# Mutating an antibody Fv against Enquatrovirus Gp40

Target, Gp40 from Enquatrovirus: MTKQIEEKKHHWLVAAQLTFVIPDNKDGQEGAVIVQNTMLLTEEKQVTFRDLGRAQSALFQNLNDRFGQVVDVRDIVFLNVSYLGHMSQPDFQQNLVTKDTAAKKAKLKAVE

Starting Fv (heavy chain H: and light chain L:, with every chain numbered sequentially): VH: EVQLVQSGAEVKKPGASVKVSCKASGYTFTSYSIHWVRQAPGQGLEWIGGISPKHDSAFYRRKFQGRVTMTADTSTSTVYMELSSLRSEDTAVYYCARNEISVNSLDYWGQGTLVTVSS VL: DVQVTQSPSSLSASVGDRVTITCRSSESLFKNFIIGFLSWYLHKPGKAPQLLIYEIDRRASGVPDRFSGSGSGTDFTLTISSLQPEDFATYYCQQSSQGSSTFGQGTKVEIK

The two are predicted to dock like this:
């Protein structure tokens, strides 16, 4: 049985300020500060403590990727949790992938 | 199926070092961190630290900083934990475990490696 | 540093009993900026530990329905609704976040 990939989820834009230390810092006392966004998808139109934890994990992974190492996060301040709607992933991405992909596909075809 | 297979038991003298391996299979090695946990005789579980193979970046419990080194080899899907300046109190079964990063839980565990430190 | 204390340290029970184990963290899972995660593990001598519960109340794959987790803030509970012969083991809670983790001291469940 193939599950439809168009399953709808509640989409939330989560913005947070992260204060962190790069592990090789001698004292580990001075932090750097960055503001990041992530998308949070939920089954219900609510954001629970568990959902915030998953958003935090995504933000931390994004930060680790940015610095190429696991960084020591000392503080997080959630700046905004904005509801975007109940929609499928294709609907959320409306025309973004199709427009860009179609233009590239047409260009490749013309060359051939 | 996810499997973590550890190297065999070790007997060491005080002051020596030990290096335990943990070979992972059945999943995308770089998508999860690997943590190390030990249990000394008659004691509870004690978290030592972990490593992200994606970044080759380790993090240690403060108690072990300066004595432990964790490394990853993505070509063999293997992590290593080296503990130096061994003491009798380091006698324990050492486990590696896969950490599901999104929820920080240890979902699959190796079989354990007994390290005995005795004179 | 977060400290995690389990209660009781040991208990004796019979097959079919309802068993309750508590876990208390020195800090809330949502205190001072970093959202922590709370998990429960089962450990038998000579075997590797086994994840039972993650995210406070979610059963890991293959874990029987008799195991349930609950709690919030600093106080968490593992409940075994009807103890089975294979459930005599030591149970650990774990509070964790990126780059850090603390296990409780364990609760040994023994045959009465």
């Amino acid at each position: 049985m193939t599950k439809q990939i168009e399953e709808k989820k509640h989409h939330w834009l989560v913005a947070a300020q992260l204060t962190f230390v790069i592990p090789d810092n001698k004292d580990g006392q001075e932090g750097a500060v960055i503001v990041q966004n992530t998308m949070l998808l939920t089954e219900e139109k609510q954001v629970t403590f568990r959902d915030l934890g998953r958003a935090q994990s995504a933000l931390f992974q994004n930060l680790n990727d940015r610095f190429g190492q696991v960084v020591d996060v000392r503080d997080i301040v959630f700046l905004n949790v904005s509801y975007l709607g109940h929609m499928s992933q294709p609907d959320f991405q409306q025309n973004l992938v199709t427009k860009d992909t179609a233009a590239k596909k047409a260009k490749l075809k013309a060359v051939e | 199926e996810v499997q973590l297979v550890q190297s065999g038991a070790e007997v060491k003298k005080p002051g020596a070092s030990v290096k335990v391996s943990c070979k992972a299979s059945g999943y995308t090695f770089t998508s999860y961190s690997i943590h190390w946990v030990r249990q000394a005789p008659g004691q509870g579980l004690e978290w030592i630290g972990g490593i992200s193979p994606k970044h080759d970046s380790a993090f240690y419990r403060r108690k072990f900083q300066g004595r432990v080194t964790m490394t990853a080899d993505t070509s063999t899907s293997t992590v290593y934990m080296e503990l130096s300046s061994l003491r009798s109190e380091d006698t324990a079964v050492y486990y590696c475990a896969r950490n599901e990063i999104s929820v920080n839980s240890l979902d699959y565990w190796g079989q354990g490696t007994l390290v005995t430190v005795s004179s | 540093d977060v400290q995690v204390t389990q209660s009781p340290s040991s208990l004796s029970a019979s097959v079919g009993d309802r068993v309750t184990i508590t876990c208390r963290s020195s800090e809330s899972l949502f205190k001072n900026f970093i959202i922590g995660f709370l998990s429960w593990y089962l450990h038998k001598p000579g075997k590797a530990p086994q994840l039972l519960i993650y995210e406070i109340d979610r059963r890991a794959s293959g874990v029987p329905d008799r195991f349930s987790g609950s709690g919030s803030g600093t106080d968490f509970t593992l409940t075994i609704s009807s103890l089975q012969p294979e459930d005599f083991a030591t149970y650990y809670c774990q509070q964790s976040s990126q780059g850090s983790s603390t296990f409780g001291q364990g609760t040994k469940v023994e045959i009465k």

None of these antibodies was made or tested, so all structures and binding effects are predictions.

1. L:F33N raised predicted binding over the starting design. L:Phe33, in CDR-L1, had rested against target Ile76. Asparagine kept that contact and added a hydrogen bond to target Asp75, which suggested that a small amide suited this partly polar strand better than a phenyl ring. Elsewhere, H:Val103 reached target Arg54, while L:Ile34 left target Val73. This mutant became the running best.

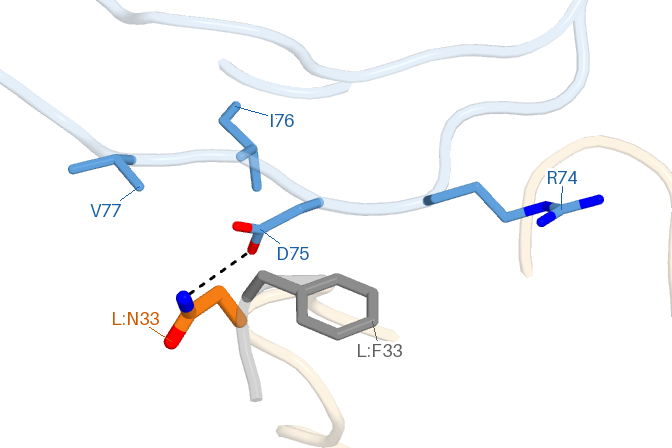
L:F33N beside target Asp75 and Ile76, with the old side chain in gray, the new one in orange and target residues in blue. Throughout, dashed lines are the polar contacts of just the one model drawn; the discussion ignores those that don't recur across predictions.

2. H:I101P with L:F30Y was a predicted improvement on the running best. In CDR-H3, proline preserved the backbone hydrogen bond to target Ser57 and regained a contact with target Gln61 seen in the starting design. Its ring may also have stiffened the loop. In CDR-L1, tyrosine lay against target Phe49 as phenylalanine had. This mutant alone could not divide the credit, and both mutations were carried forward.

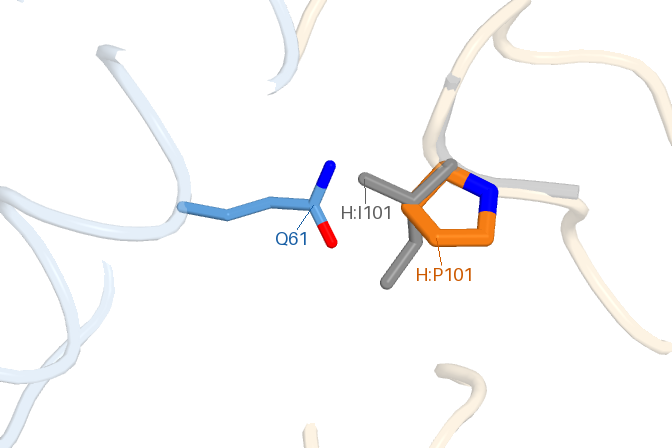
H:I101P beside target Gln61.

3. L:G99R brought an increase in computed binding. The CDR-L3 glycine had made no lasting contact, whereas arginine lay against target Pro23, Val70 and Asp72 and hydrogen-bonded to the Val70 backbone. Either those contacts or the replacement of a flexible glycine could have helped. The mutation joined the running best.

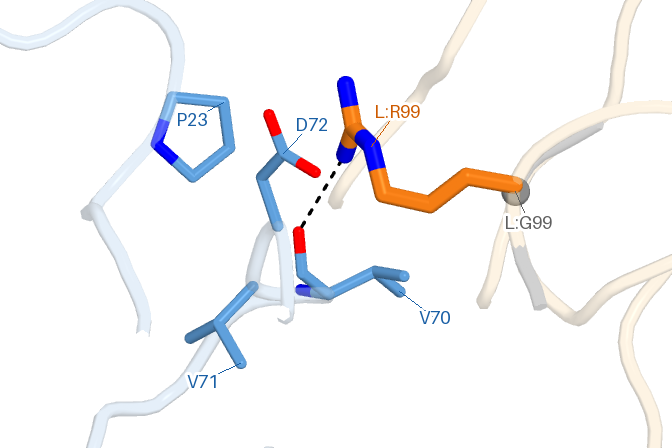
L:G99R with target Pro23, Val70, Val71 and Asp72.

4. With the reversion L:Y30F, the modelled hold on the target stayed about the same. Either ring met target Phe49, so the tyrosine hydroxyl seemed dispensable. That pointed to H:I101P as the likelier source of the gain in mutant 2. The running best kept L:Tyr30.

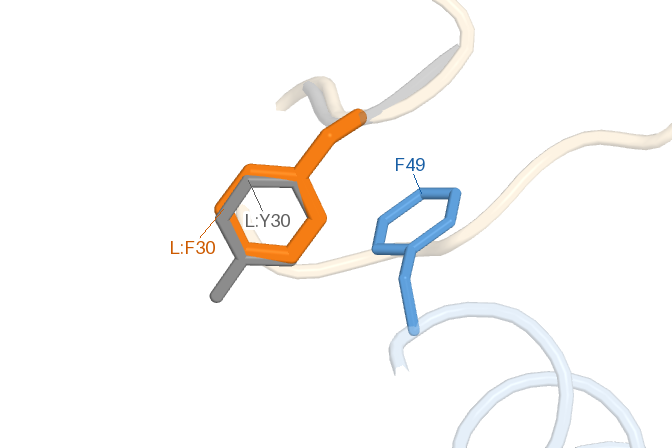
L:Y30F beside target Phe49.

5. H:S57H, H:S102Y and L:R58E together were predicted to leave complex formation essentially unaffected. In CDR-H2, histidine retained serine's contacts with target Gln69 and Val70 and added a hydrogen bond to target Asp24. H:Tyr102 kept its backbone bond to target Ser57 and settled against that residue and Ala58. In CDR-L2, glutamate replaced a positive charge near target Arg50 and Arg54 with a salt bridge to Arg50, which L:Glu55 now bridged too. These favorable-looking contacts did not explain the flat result, and none of the mutations was kept.

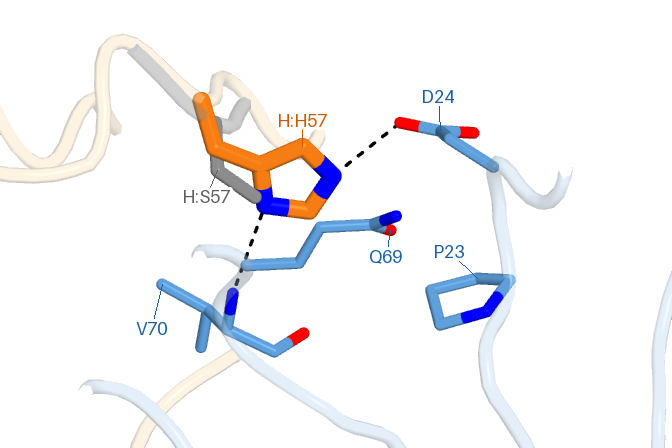
H:S57H with target Pro23, Asp24, Gln69 and Val70.

6. L:R99N left predicted binding level with the running best. Asparagine only grazed target Val70, Val71 and Asp72, giving up arginine's packing and hydrogen bond. The gain in mutant 3 may therefore have owed more to replacing glycine, perhaps by steadying the loop, than to any arginine contact. L:Arg99 stayed.

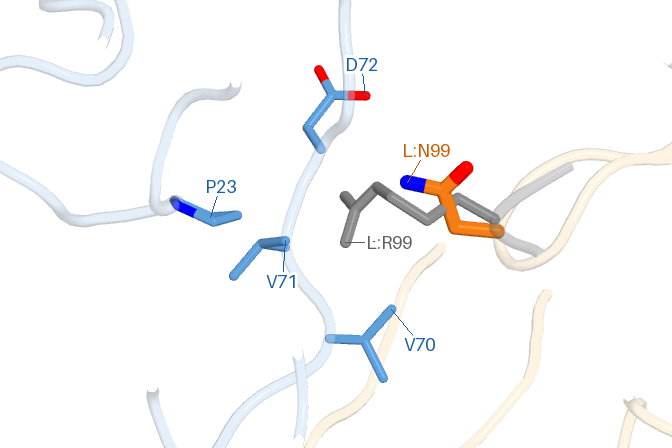
L:R99N with target Pro23, Val70, Val71 and Asp72.

7. H:S33F, H:S52A and L:E55D gave a computed improvement on the running best. H:Ser33, in CDR-H1, had lacked a stable contact, but phenylalanine reached target Gln61 and Val70. H:Ala52, like the serine before it, only brushed target Val70. The shorter L:Asp55 stayed against target Arg50 but lost the salt bridge to Arg54.

Elsewhere, H:His55 gained packing against target Asp65 and L:Gln98 a hydrogen bond to target Gln61, while H:Val103 and the positively charged L:Arg58 no longer sat near target Arg54. Burial of surface by the new ring was a plausible cause, though it was not isolated. All three mutations were carried forward.

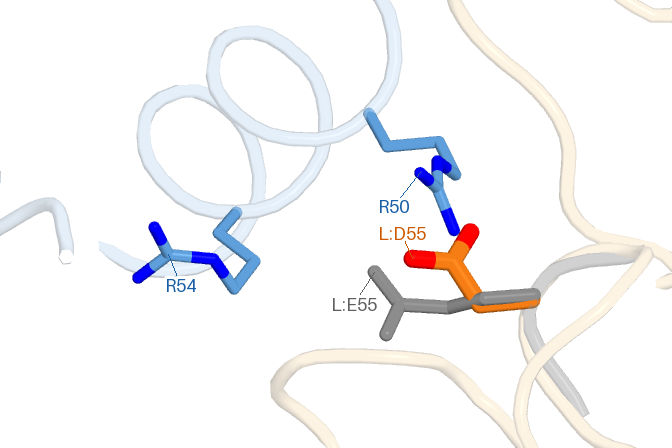
L:E55D beside target Arg50 and Arg54.

8. H:H55K with H:S102W produced a decrease in predicted binding. H:His55, in CDR-H2, had nestled against target Asn64, Asp65, Gly68 and Gln69 and hydrogen-bonded to Asp65. Lysine kept only the Gly68 and Gln69 contacts, despite a charge that might have suited the aspartate. Tryptophan retained the backbone bond to target Ser57 and touched Ala58, while H:Phe33 lost target Gln61. Either the missing histidine or the bulky indole could have been responsible, and both mutations were dropped.

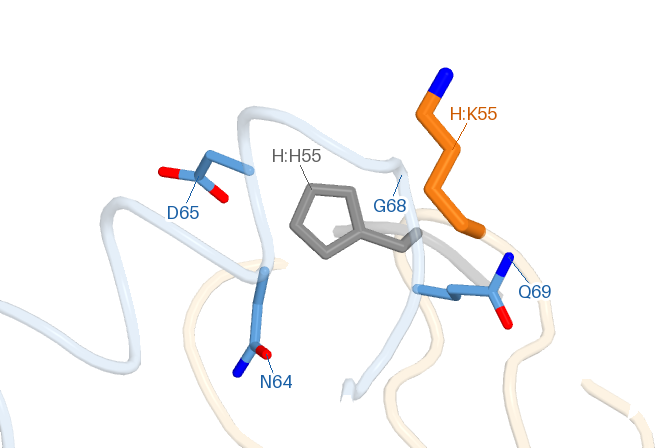
H:H55K with target Asn64, Asp65, Gly68 and Gln69.

9. With L:Y30F placed in the newer running best, the expected grip on the target held steady. The ring again lay on target Phe49. L:Asp55 gained a salt bridge to target Arg50 and L:Arg58 leaned on the same residue, without evident benefit. The running best was unchanged.

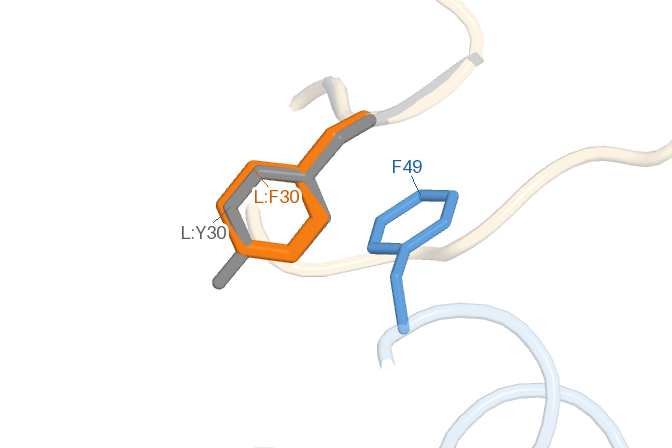
L:Y30F next to target Phe49.

10. H:F33E, L:L29I and L:I35V were predicted to disfavor complex formation. Glutamate lost the ring's contacts with target Gln61 and Val70, and L:Ile29 lost leucine's faint touch on target Phe49. L:Ile35 had spanned target Phe49, Leu52 and Gly53, whereas valine, one carbon shorter, kept only Gly53 and the backbone bond to Gln56. L:Gln98 also lost its contacts with target Gln61, Val70 and Val71. Thinner packing on both chains probably explained the decline, and the mutant was set aside.

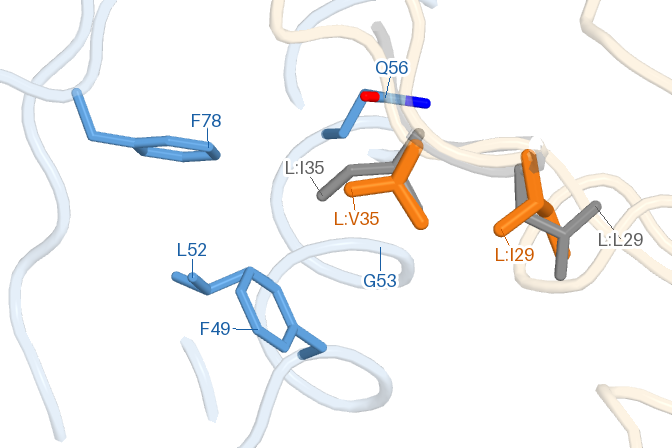
L:I35V and L:L29I with target Phe49, Leu52, Gly53, Gln56 and Phe78.

11. H:S57G with L:I35V lowered modelled binding relative to the running best. Glycine gave up serine's packing against target Gln69 and Val70 and its hydrogen bond to the Val70 backbone. Valine reached target Phe49 this time but again missed Leu52. Contacts around target Arg50 also shifted, its salt bridge passing from L:Asp57 to L:Asp55. Both mutants carrying L:Val35 had fared worse, which cast suspicion on it without isolating its effect. Neither mutation was kept.

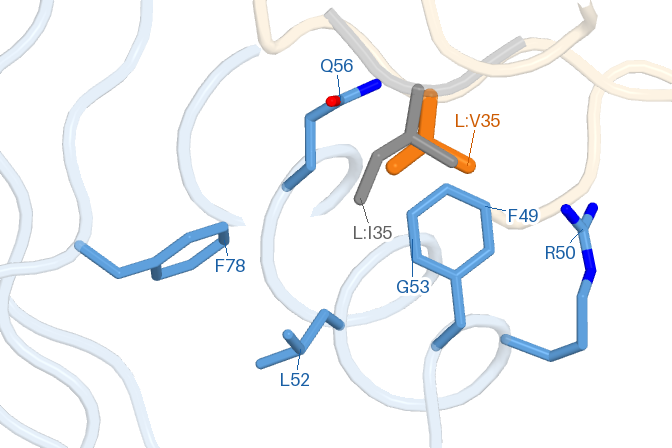
L:I35V among target Phe49, Arg50, Leu52, Gly53 and Gln56.

12. The reversion L:D55E made no appreciable predicted change from the running best. Glutamate still lay against target Arg50 and added a backbone hydrogen bond to it, while L:Arg58 again approached the like charge of target Arg54. Since either acid served, the gain in mutant 7 probably came from its heavy-chain mutations. L:Asp55 stayed.

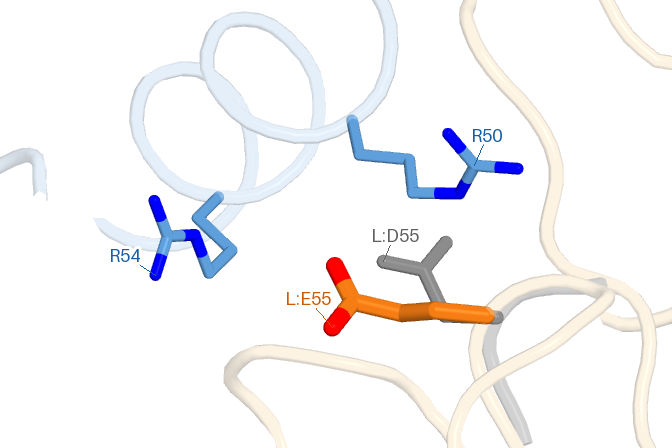
L:D55E beside target Arg50 and Arg54.

13. For L:F37Y, the computed change in binding was negligible. The CDR-L1 phenylalanine had rested on target Gly53, and tyrosine instead hydrogen-bonded to that residue's backbone, apparently an even trade. New bonds from L:Asp55 to target Arg50 and a contact from L:Ile34 to target Val73 did not tip the balance. The mutation was not adopted.

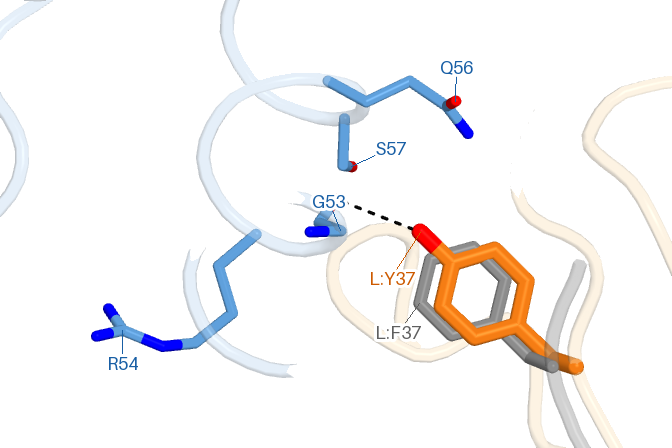
L:F37Y with target Gly53, Arg54, Gln56 and Ser57.

14. With H:K54Y, H:S57W and L:D57Y present, the predicted hold on the target loosened. H:Tyr54 lost lysine's salt bridge to target Asp65 and found no stable partner. L:Tyr57 touched target Arg50 but could not replace aspartate's charge pairing, although L:Asp55 picked up a bridge there. Tryptophan spread over target Asn64, Gly68, Gln69 and Val70, while H:His55 lost its packing against target Asn64, Asp65 and Gly68. Lost salt bridges and crowding of the histidine may both have contributed. All three mutations were discarded.

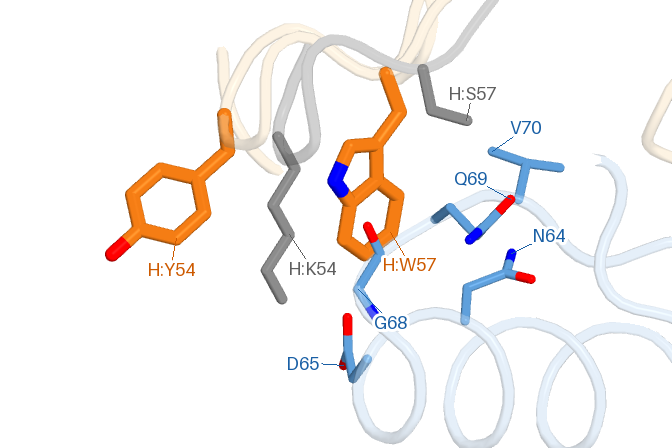
H:S57W and H:K54Y with target Asn64, Asp65, Gly68, Gln69 and Val70.

15. L:Y30F with L:D55E was predicted to leave complex formation much as it was. Phenylalanine kept the contact with target Phe49. Glutamate formed a salt bridge to target Arg54, but L:Arg58 also drew near that arginine, perhaps offsetting it. The result agreed with the single reversions, and the running best stood.

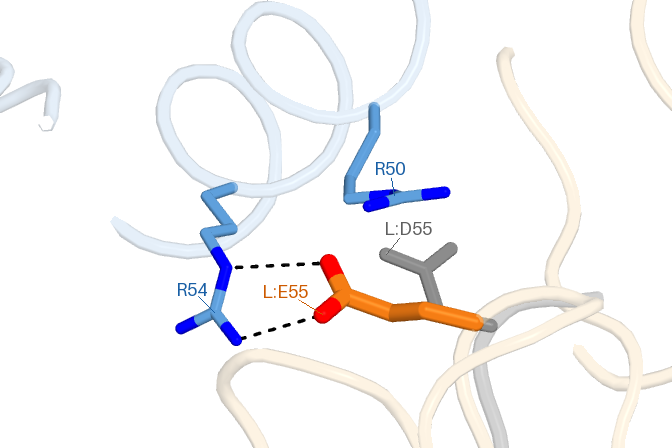
L:D55E near target Arg50 and Arg54.

The best design overall was mutant 7, which was predicted to bind far better than the start and had a confidently modelled interface. It carried H:S33F, H:S52A, H:I101P, L:F30Y, L:F33N, L:E55D and L:G99R.

Its sequence was: VH: EVQLVQSGAEVKKPGASVKVSCKASGYTFTSYFIHWVRQAPGQGLEWIGGIAPKHDSAFYRRKFQGRVTMTADTSTSTVYMELSSLRSEDTAVYYCARNEPSVNSLDYWGQGTLVTVSS VL: DVQVTQSPSSLSASVGDRVTITCRSSESLYKNNIIGFLSWYLHKPGKAPQLLIYDIDRRASGVPDRFSGSGSGTDFTLTISSLQPEDFATYYCQQSSQRSSTFGQGTKVEIK

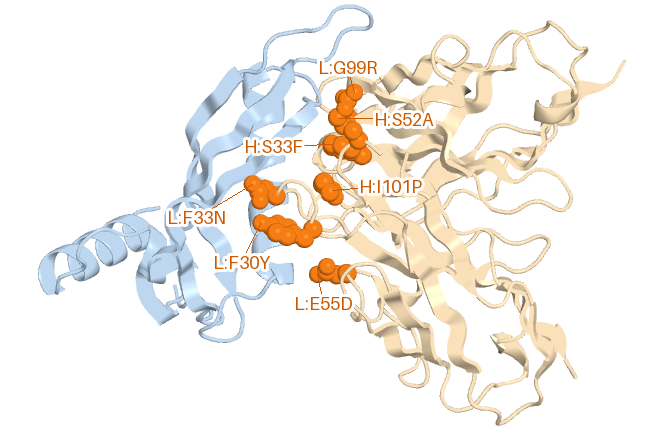
The whole final complex, with the target in pale blue, the binder in pale orange and side chains that differ from the start as orange spheres.

Against Gp40, the predictions favored a small hydrogen-bonding side chain at L:33 beside target Asp75, proline at H:101 and, less certainly, an aromatic ring at H:33 over target Gln61 and Val70. At L:99, arginine or asparagine was preferred to glycine, next to L:Gln98 and its hydrogen bonds to target Gln61, Asn64 and Val71. Evidence from combined mutations also favored keeping H:Lys54 and H:His55 at target Asp65, serine or histidine at H:57 to bond the target Val70 backbone, L:Ile35 against target Phe49 and Leu52, and L:Asp57 opposite target Arg50. Phenylalanine or tyrosine served at L:30 and L:37, and either acid at L:55.

The predictions disfavored combinations that trimmed packing side chains, put an acid at H:33, replaced H:His55, or traded salt bridges for aromatic bulk. Extra contacts alone were no guarantee of better predicted binding.